The target is the ribosomal protein S18 acetylase RimI from Roseobacteraceae.

Target sequence: MQNMATTAHPVRIRRAERGDAPALLRMVAALAEHHGDIATLTPRALERDLFGPSACASALLALNGTDAVGYAVLSSSPRLHSGRRVMEVHHLFVDSAHRGTGVGRRLMAAAVVEARRQDCGELEVGTDAENARAQAIYGSLGFAPRSPRGPRFALSLPAAGTLPEGWI

Starting nanobody, numbered sequentially along the chain: EVQLVESGGGVVQPGRSLRLSCAASGFTFSLYIMSWVRQAPGKGLEWIGDILSPQFTFYNPSLKSLVTISRDDSTNTLYLQMNSLRAEDTAIYYCAKQNPYNPGLLDLWGKGTLVTVSS

Here is the predicted structure of the unmutated complex.
């Protein structure tokens, strides 16, 4: 008996594949709605960012049987001063019917394994400053809070077809 | 050579405790989620639990009050502590390694160790 999937395993984690795009789009929309937002992710953007030749992130999928019940989106970046990468968990979502059952912890454990596979020195996750429950959960998983750094600045880049006066 | 070797099985009386060990070699043990699985006579495989670290330890809900999984990465050893053993816990107990590219797939198995619970 060479290689066997576990029996009675209630939820398994695997890397998302291109065929999982419908489930990912559904769950991204559910996550946005939970935060009072509207998801603008398109199938084209999903393919570009997760599965195409220029993919900049990867996703882990949580499955109960054939049903997708959660996901995590991960990306890594270099930290040149240390010579190691850092991985960030950008999204972590568990369907409401499966919250409190350990699915989020399973996704995070798989994220740790993926971070190690990519030679990352850290795994980072963020949450809102007022979300004490998420902060307590991450602490219980061994994440340490980080002190705020100085201010961060952003320049908005116009959508296609709109440019600020004087850019041309 | 990549392998997993279970030990600590044997015959025990109902109600007793037993600790199984699994020695890993040929791979970097600390990088992987490890699993315990059992197979009772005439039955299919039953997942017991997974461990990456104390914070990332997962149990079959039907067994979680009876078992504790731990690991010692300095000695490349996985442990299964079983308490209040019953006749239905008679099985071959396997340790296994999860595939890092397909989490949930067990891609390396030991030969197993037999636990017999009988009066």

Every structure and every effect on binding described here is computed, not measured.

The first step is p.Thr57Ile in the binder's CDR2, where Thr57 makes a backbone hydrogen bond with target Arg105. Between the starting baseline and this variant, neither is predicted to be the better binder, so the baseline stays. Ile57 only grazes Arg105, which suggests that the original contact contributes little.

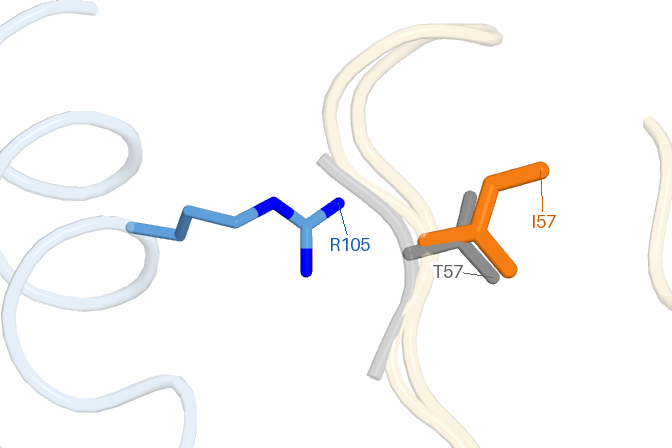
Close-up of p.Thr57Ile beside target Arg105, with the old side chain in gray, the new one in orange and the target in blue. The close-ups each come from a single predicted structure, whose polar contacts are dashed; the discussion ignores those that don't recur across predictions.

Next comes p.Leu31Asp/p.Gln55Arg. Leu31 in CDR1 rests against target Arg116, while Gln55 in CDR2 makes a backbone hydrogen bond with target Arg105 and touches target Leu141. The prediction is a far worse binder, and both mutations are dropped. The variant cannot be placed reliably on the target, so there are no new contacts to read. An arginine near Arg105 could be repelled, and aspartate gives up leucine's nonpolar surface, but this step cannot separate the two effects.

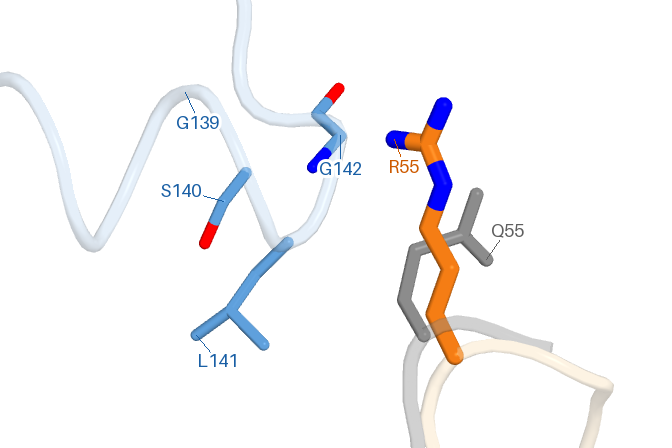
The p.Gln55Arg mutation with target Gly139, Ser140, Leu141 and Gly142.

The mutation p.Phe56Leu changes a CDR2 residue whose ring lies among target Arg105, Met108, Ala109, Val112 and Leu141. Its computed effect is a probable impairment, and Phe56 is kept. Leu56 still reaches Arg105, Ala109 and Leu141 but loses Met108 and Val112. Leucine is hydrophobic too, so the likely problem is that it fills less of this largely nonpolar patch between helices.

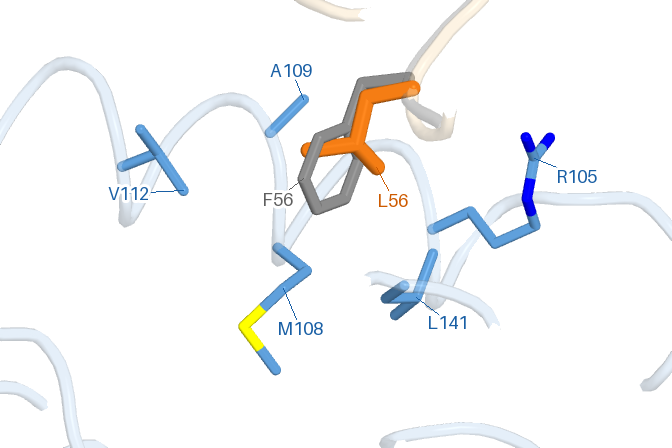
The p.Phe56Leu mutation among target Arg105, Met108, Ala109, Val112 and Leu141.

Also in CDR2 is p.Asp50Thr/p.Phe58Asn. Asp50 forms a salt bridge with target Arg106, and Phe58 lies against target Arg105, Arg106 and Ala109. As modelled, the variant underperforms the baseline by a wide margin and is discarded. No dependable bound structure emerges. The pair removes both a complementary charge and an aromatic surface around Arg106, and either loss, or both, could be responsible.

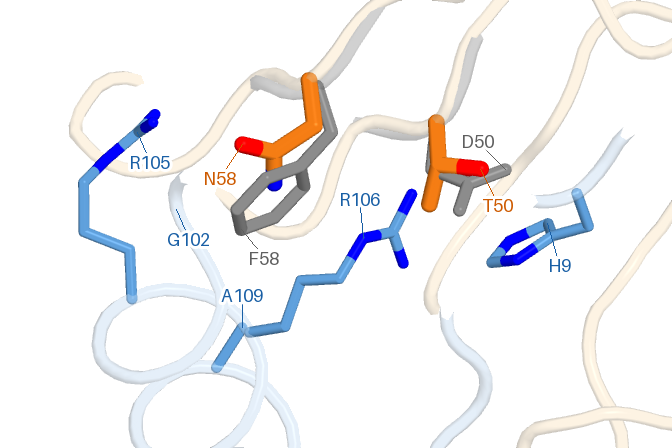
The p.Asp50Thr/p.Phe58Asn variant laid onto the earlier design's pose, near target His9, Arg105, Arg106 and Ala109.

With p.Asp50Trp, the binder's salt-bridge partner for target Arg106 changes on its own. The predicted consequence for complex formation is a large loss, so Asp50 stays. Again the binding orientation is unresolved. Tryptophan cannot balance the arginine's charge and needs much more room than aspartate, so lost attraction and crowding are both plausible causes.

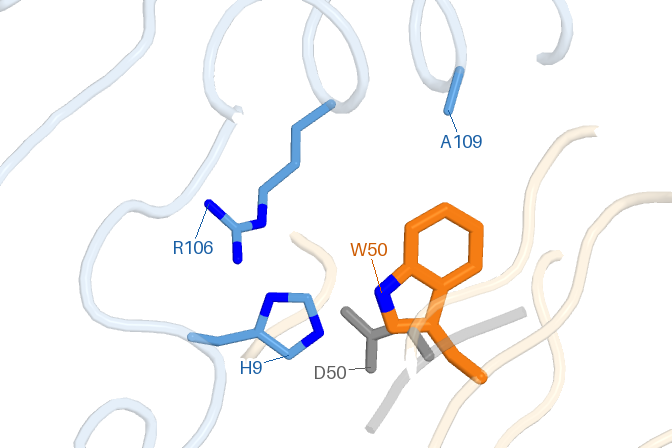
The p.Asp50Trp mutation with target His9, Arg106 and Ala109.

In CDR3, p.Asn102Ile replaces a residue that only brushes target Arg14. In a word, predicted binding is worse, and the mutation is not kept. Ile102 has no consistent contact with the target. Nearby, binder Pro103 gains a contact with target Arg14, and binder Leu105 loses one with target Asn3. These changes do not clearly explain the result, though a branched, nonpolar side chain may alter the loop's shape.

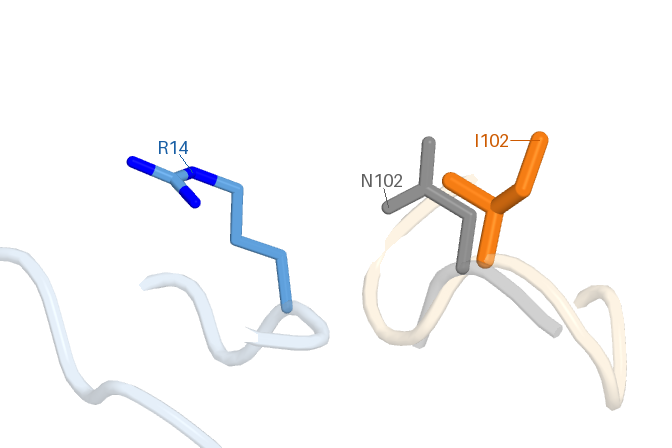
The p.Asn102Ile mutation beside target Arg14.

The step p.Phe56Ala returns to the ring that contacts target Arg105, Met108, Ala109, Val112 and Leu141. Of the two designs, the baseline is by far the better predicted binder and is retained. The variant has no trustworthy placement on the target. Together with the leucine result, this suggests that the patch needs filling: the smaller the side chain at binder position 56, the larger the penalty.

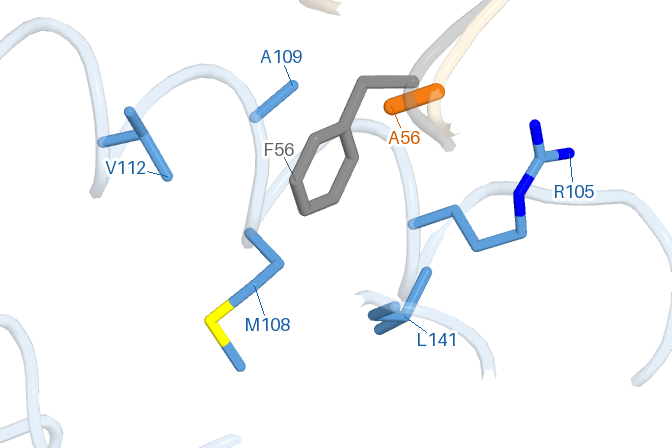
The p.Phe56Ala variant laid onto the earlier design's pose, with target Arg105, Met108, Ala109, Val112 and Leu141.

In CDR1, p.Leu31Tyr replaces the leucine that leans on target Arg116. Essentially no change in binding is predicted, and the baseline keeps Leu31. Tyr31 lies against the same arginine. An aliphatic side chain and an aromatic one appear to serve about equally well here.

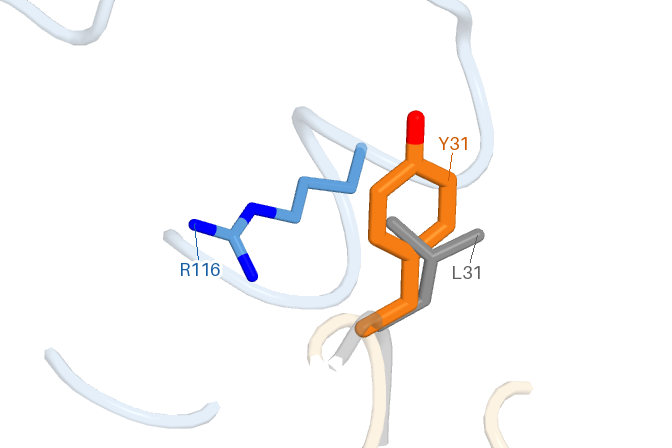
The p.Leu31Tyr mutation beside target Arg116.

The mutation p.Pro100Gln alters a CDR3 proline that has only glancing contact with target Arg15, Val113, Glu114 and Arg117. The computed effect is a probable improvement, and the variant becomes the baseline. Gln100 settles against Val113 and Arg117. Binder Tyr101 now contacts target Arg15 and makes a backbone hydrogen bond with it, while binder Pro103 reaches target Arg14. Glutamine's length probably helps it reach the helix, and removing proline's backbone constraint may let the loop fit the neighbouring strand.

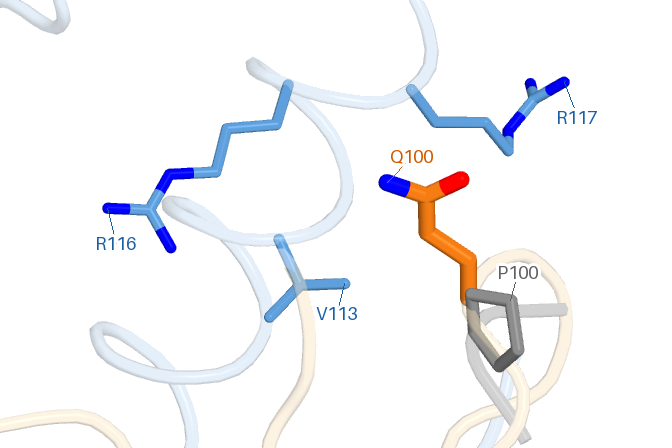
The p.Pro100Gln mutation with target Val113, Arg116 and Arg117.

Further along CDR3, p.Gly104Gln changes a glycine whose backbone is hydrogen-bonded to the backbone of target Ile13. The variant is predicted to fall far short of the baseline, and Gly104 stays. Gln104 lies against target Arg12 and Arg14, without the bond to Ile13. Binder Trp47 picks up target Ala8, but binder Ile33, Gln100 and Tyr101 lose their packing against target Ala109, Val113 and Arg15, respectively. A side chain here probably keeps the loop from approaching the target closely, with effects that spread across the interface.

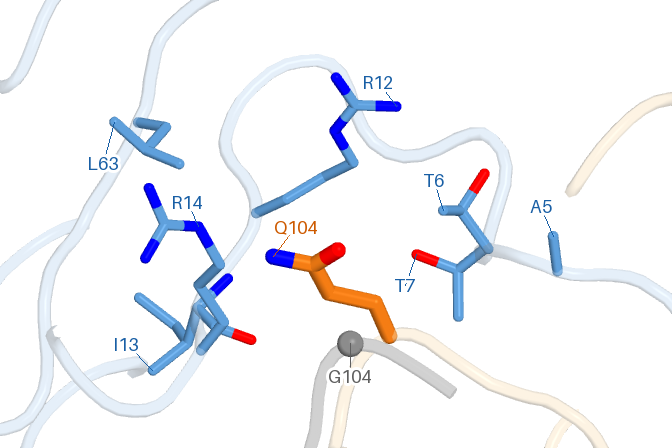
The p.Gly104Gln mutation with target Thr6, Arg12, Ile13 and Arg14.

The step p.Leu31Tyr/p.Pro103Leu changes two loops. Leu31 touches target Arg116, and Pro103 sits against target Ile13, Arg14, Leu60 and Ala110. For complex formation the prediction is a gain, and both mutations enter the baseline. Tyr31 keeps the Arg116 contact. Leu103 rests on Ile13 and Ala110 and forms a hydrogen bond from backbone to backbone with Ile13.

Elsewhere, binder Asn102 gains a hydrogen bond to target Arg12, and binder Leu52 gains packing against target Ala109. Binder Ile33 and Gln100 lose target Ala109 and Val113, respectively, and binder Tyr101 loses its backbone bond with target Arg15. Since p.Leu31Tyr alone is neutral on the earlier baseline, p.Pro103Leu is the likelier contributor, although it is not tested alone. Unlike proline, leucine has a backbone NH, which may help it pair with the target strand.

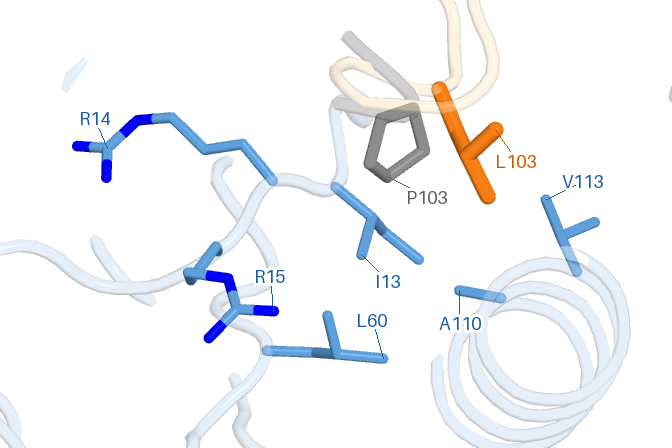
The p.Pro103Leu mutation with target Ile13, Arg14, Leu60 and Ala110.

In p.Gln55Trp/p.Asn102Trp, two binder amides become tryptophans. Gln55 has a backbone hydrogen bond with target Arg105 and touches target Leu141, and Asn102 is hydrogen-bonded to target Arg12. The one-word summary of the prediction is worse, and the baseline stands. Trp55 keeps both contacts and adds target Gly142, while Trp102 trades the Arg12 bond for contact with target Arg14. Either ring may be too bulky for its site, and the paired change leaves the cause open.

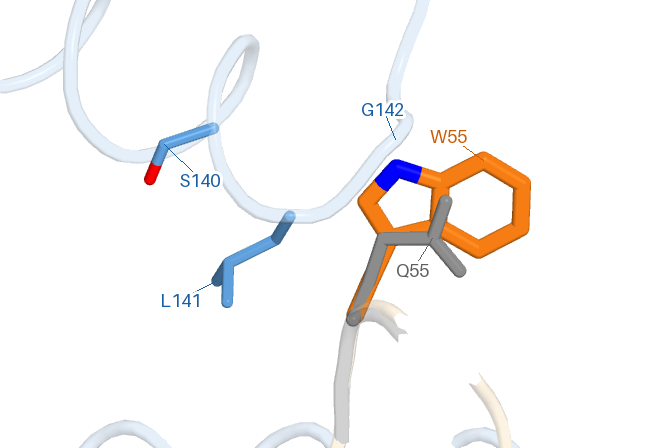
The p.Gln55Trp mutation with target Ser140, Leu141 and Gly142.

The step p.Asn102Gln/p.Leu105Gln again changes the binder's partner for target Arg12, along with a CDR3 leucine that lies on target Ala5 and Thr6. Neither the baseline nor the variant is expected to bind better, so the mutations are not carried forward. Gln102 rests against target Arg14, Gln105 only skims Arg12, and binder Leu45 gains a contact with target Met4. Neither the Arg12 bond nor the Leu105 packing seems essential, though the new contacts could be compensating.

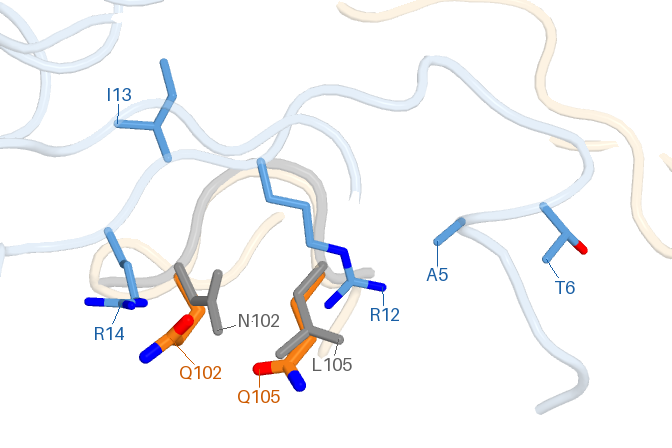
The p.Asn102Gln/p.Leu105Gln mutations with target Ala5, Thr6, Arg12, Ile13 and Arg14.

Next, p.Gly104Leu replaces the glycine, which in this baseline shares a backbone-to-backbone hydrogen bond with target Ala8. The modelled effect is a probable impairment, and a large one, so glycine is retained. Leu104 contacts target Arg12 and Arg14, the binder shifts on the target, and binder Asn102 loses its bond to Arg12. Polar glutamine and nonpolar leucine both fare badly here, which points to a need for glycine's small size or its backbone flexibility.

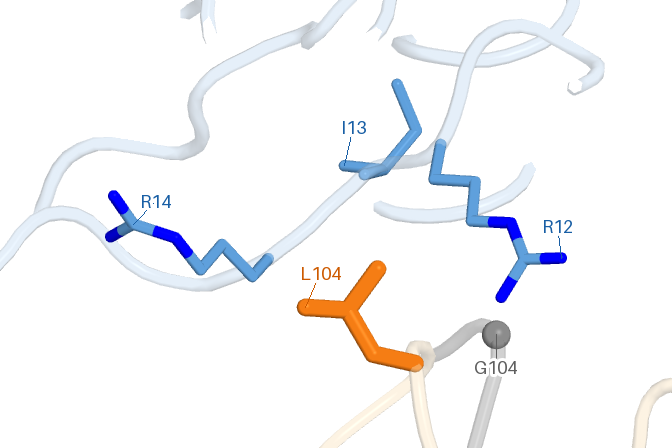
The p.Gly104Leu mutation, with the old binder laid onto the new pose, near target Arg12, Ile13 and Arg14.

Back in CDR1, p.Tyr31Arg replaces the ring lying against target Arg116. In the prediction the variant performs like the baseline, which keeps Tyr31. Arg31 forms a salt bridge with target Asp119 instead, and binder Leu45 gains contact with target Met4. The new charge pair may only offset the lost packing, as salt bridges near solvent often add little.

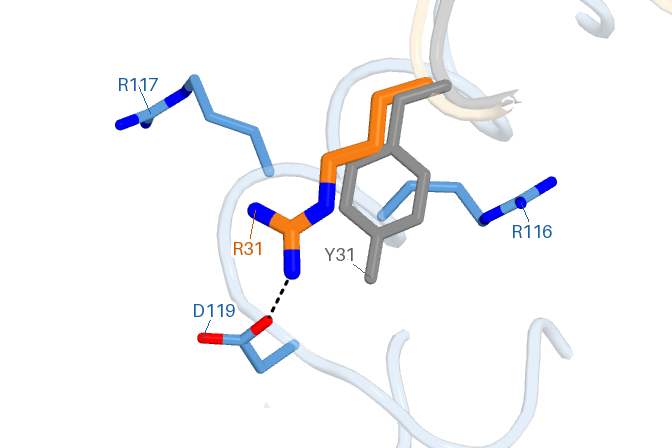
The p.Tyr31Arg mutation with target Arg116, Arg117 and Asp119.

The mutation p.Leu108Met changes a CDR3 residue in marginal contact with target Asn3. Its predicted effect is, in a word, neutral, and Leu108 stays. Binder Met108 is just as loosely associated with target Gln2, and binder Leu103 adds a contact with target Val113. Exchanging similar hydrophobic side chains at the rim of the interface probably matters little.

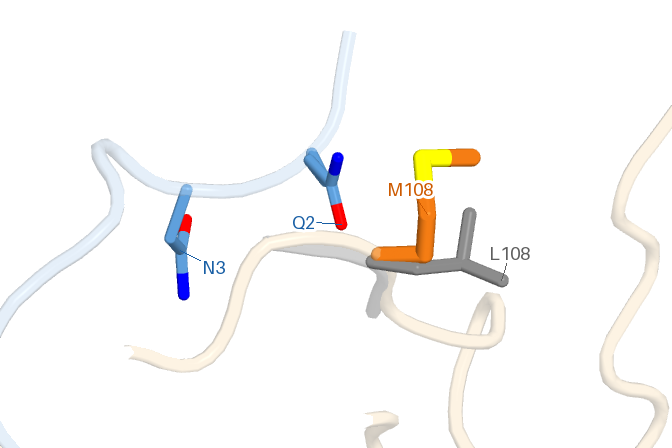
The p.Leu108Met mutation beside target Gln2 and Asn3.

The best design overall carries p.Leu31Tyr/p.Pro100Gln/p.Pro103Leu. It is predicted to bind far better than the starting nanobody, and its interface is modelled with confidence.

Final sequence: EVQLVESGGGVVQPGRSLRLSCAASGFTFSYYIMSWVRQAPGKGLEWIGDILSPQFTFYNPSLKSLVTISRDDSTNTLYLQMNSLRAEDTAIYYCAKQNQYNLGLLDLWGKGTLVTVSS

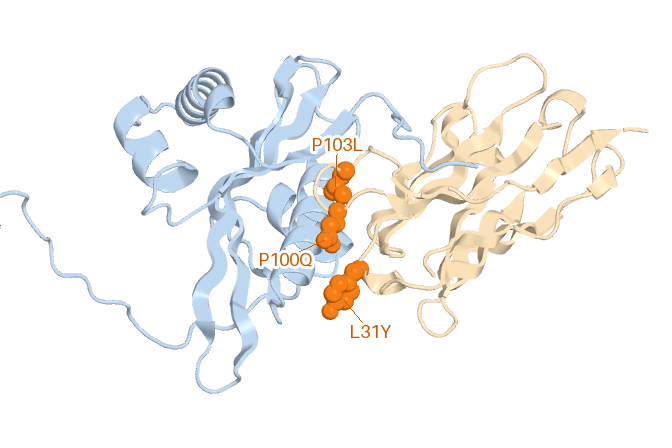
The whole final complex, with the target in pale blue, the binder in pale orange and the side chains that differ from the start as orange spheres.

The predictions favor a binder that covers the target helix from Arg105 to Arg117 while laying CDR3 along the target's N-terminal loop and the strand around Ile13. In CDR2 they favor a large hydrophobic ring at position 56, facing target Met108, Ala109, Val112 and Leu141, and a small acidic residue at position 50, paired with target Arg106. Binder Phe58 covers the same helix and is sensible to keep, although its contribution is never isolated.

In CDR3 they favor glutamine over proline at position 100, against target Arg117, and probably leucine over proline at 103, where the backbone pairs with target Ile13. They strongly favor glycine at 104. Binder position 31 accepts leucine, tyrosine or arginine, and the substitutions tried at 57 and 108 make little difference, as do glutamines at 102 and 105 together.

The changes predicted to harm binding are shrinking Phe56, putting tryptophan at 50, adding a sizeable side chain at 104 and placing isoleucine at 102. The predictions also argue against the pairs p.Leu31Asp/p.Gln55Arg, p.Asp50Thr/p.Phe58Asn and p.Gln55Trp/p.Asn102Trp.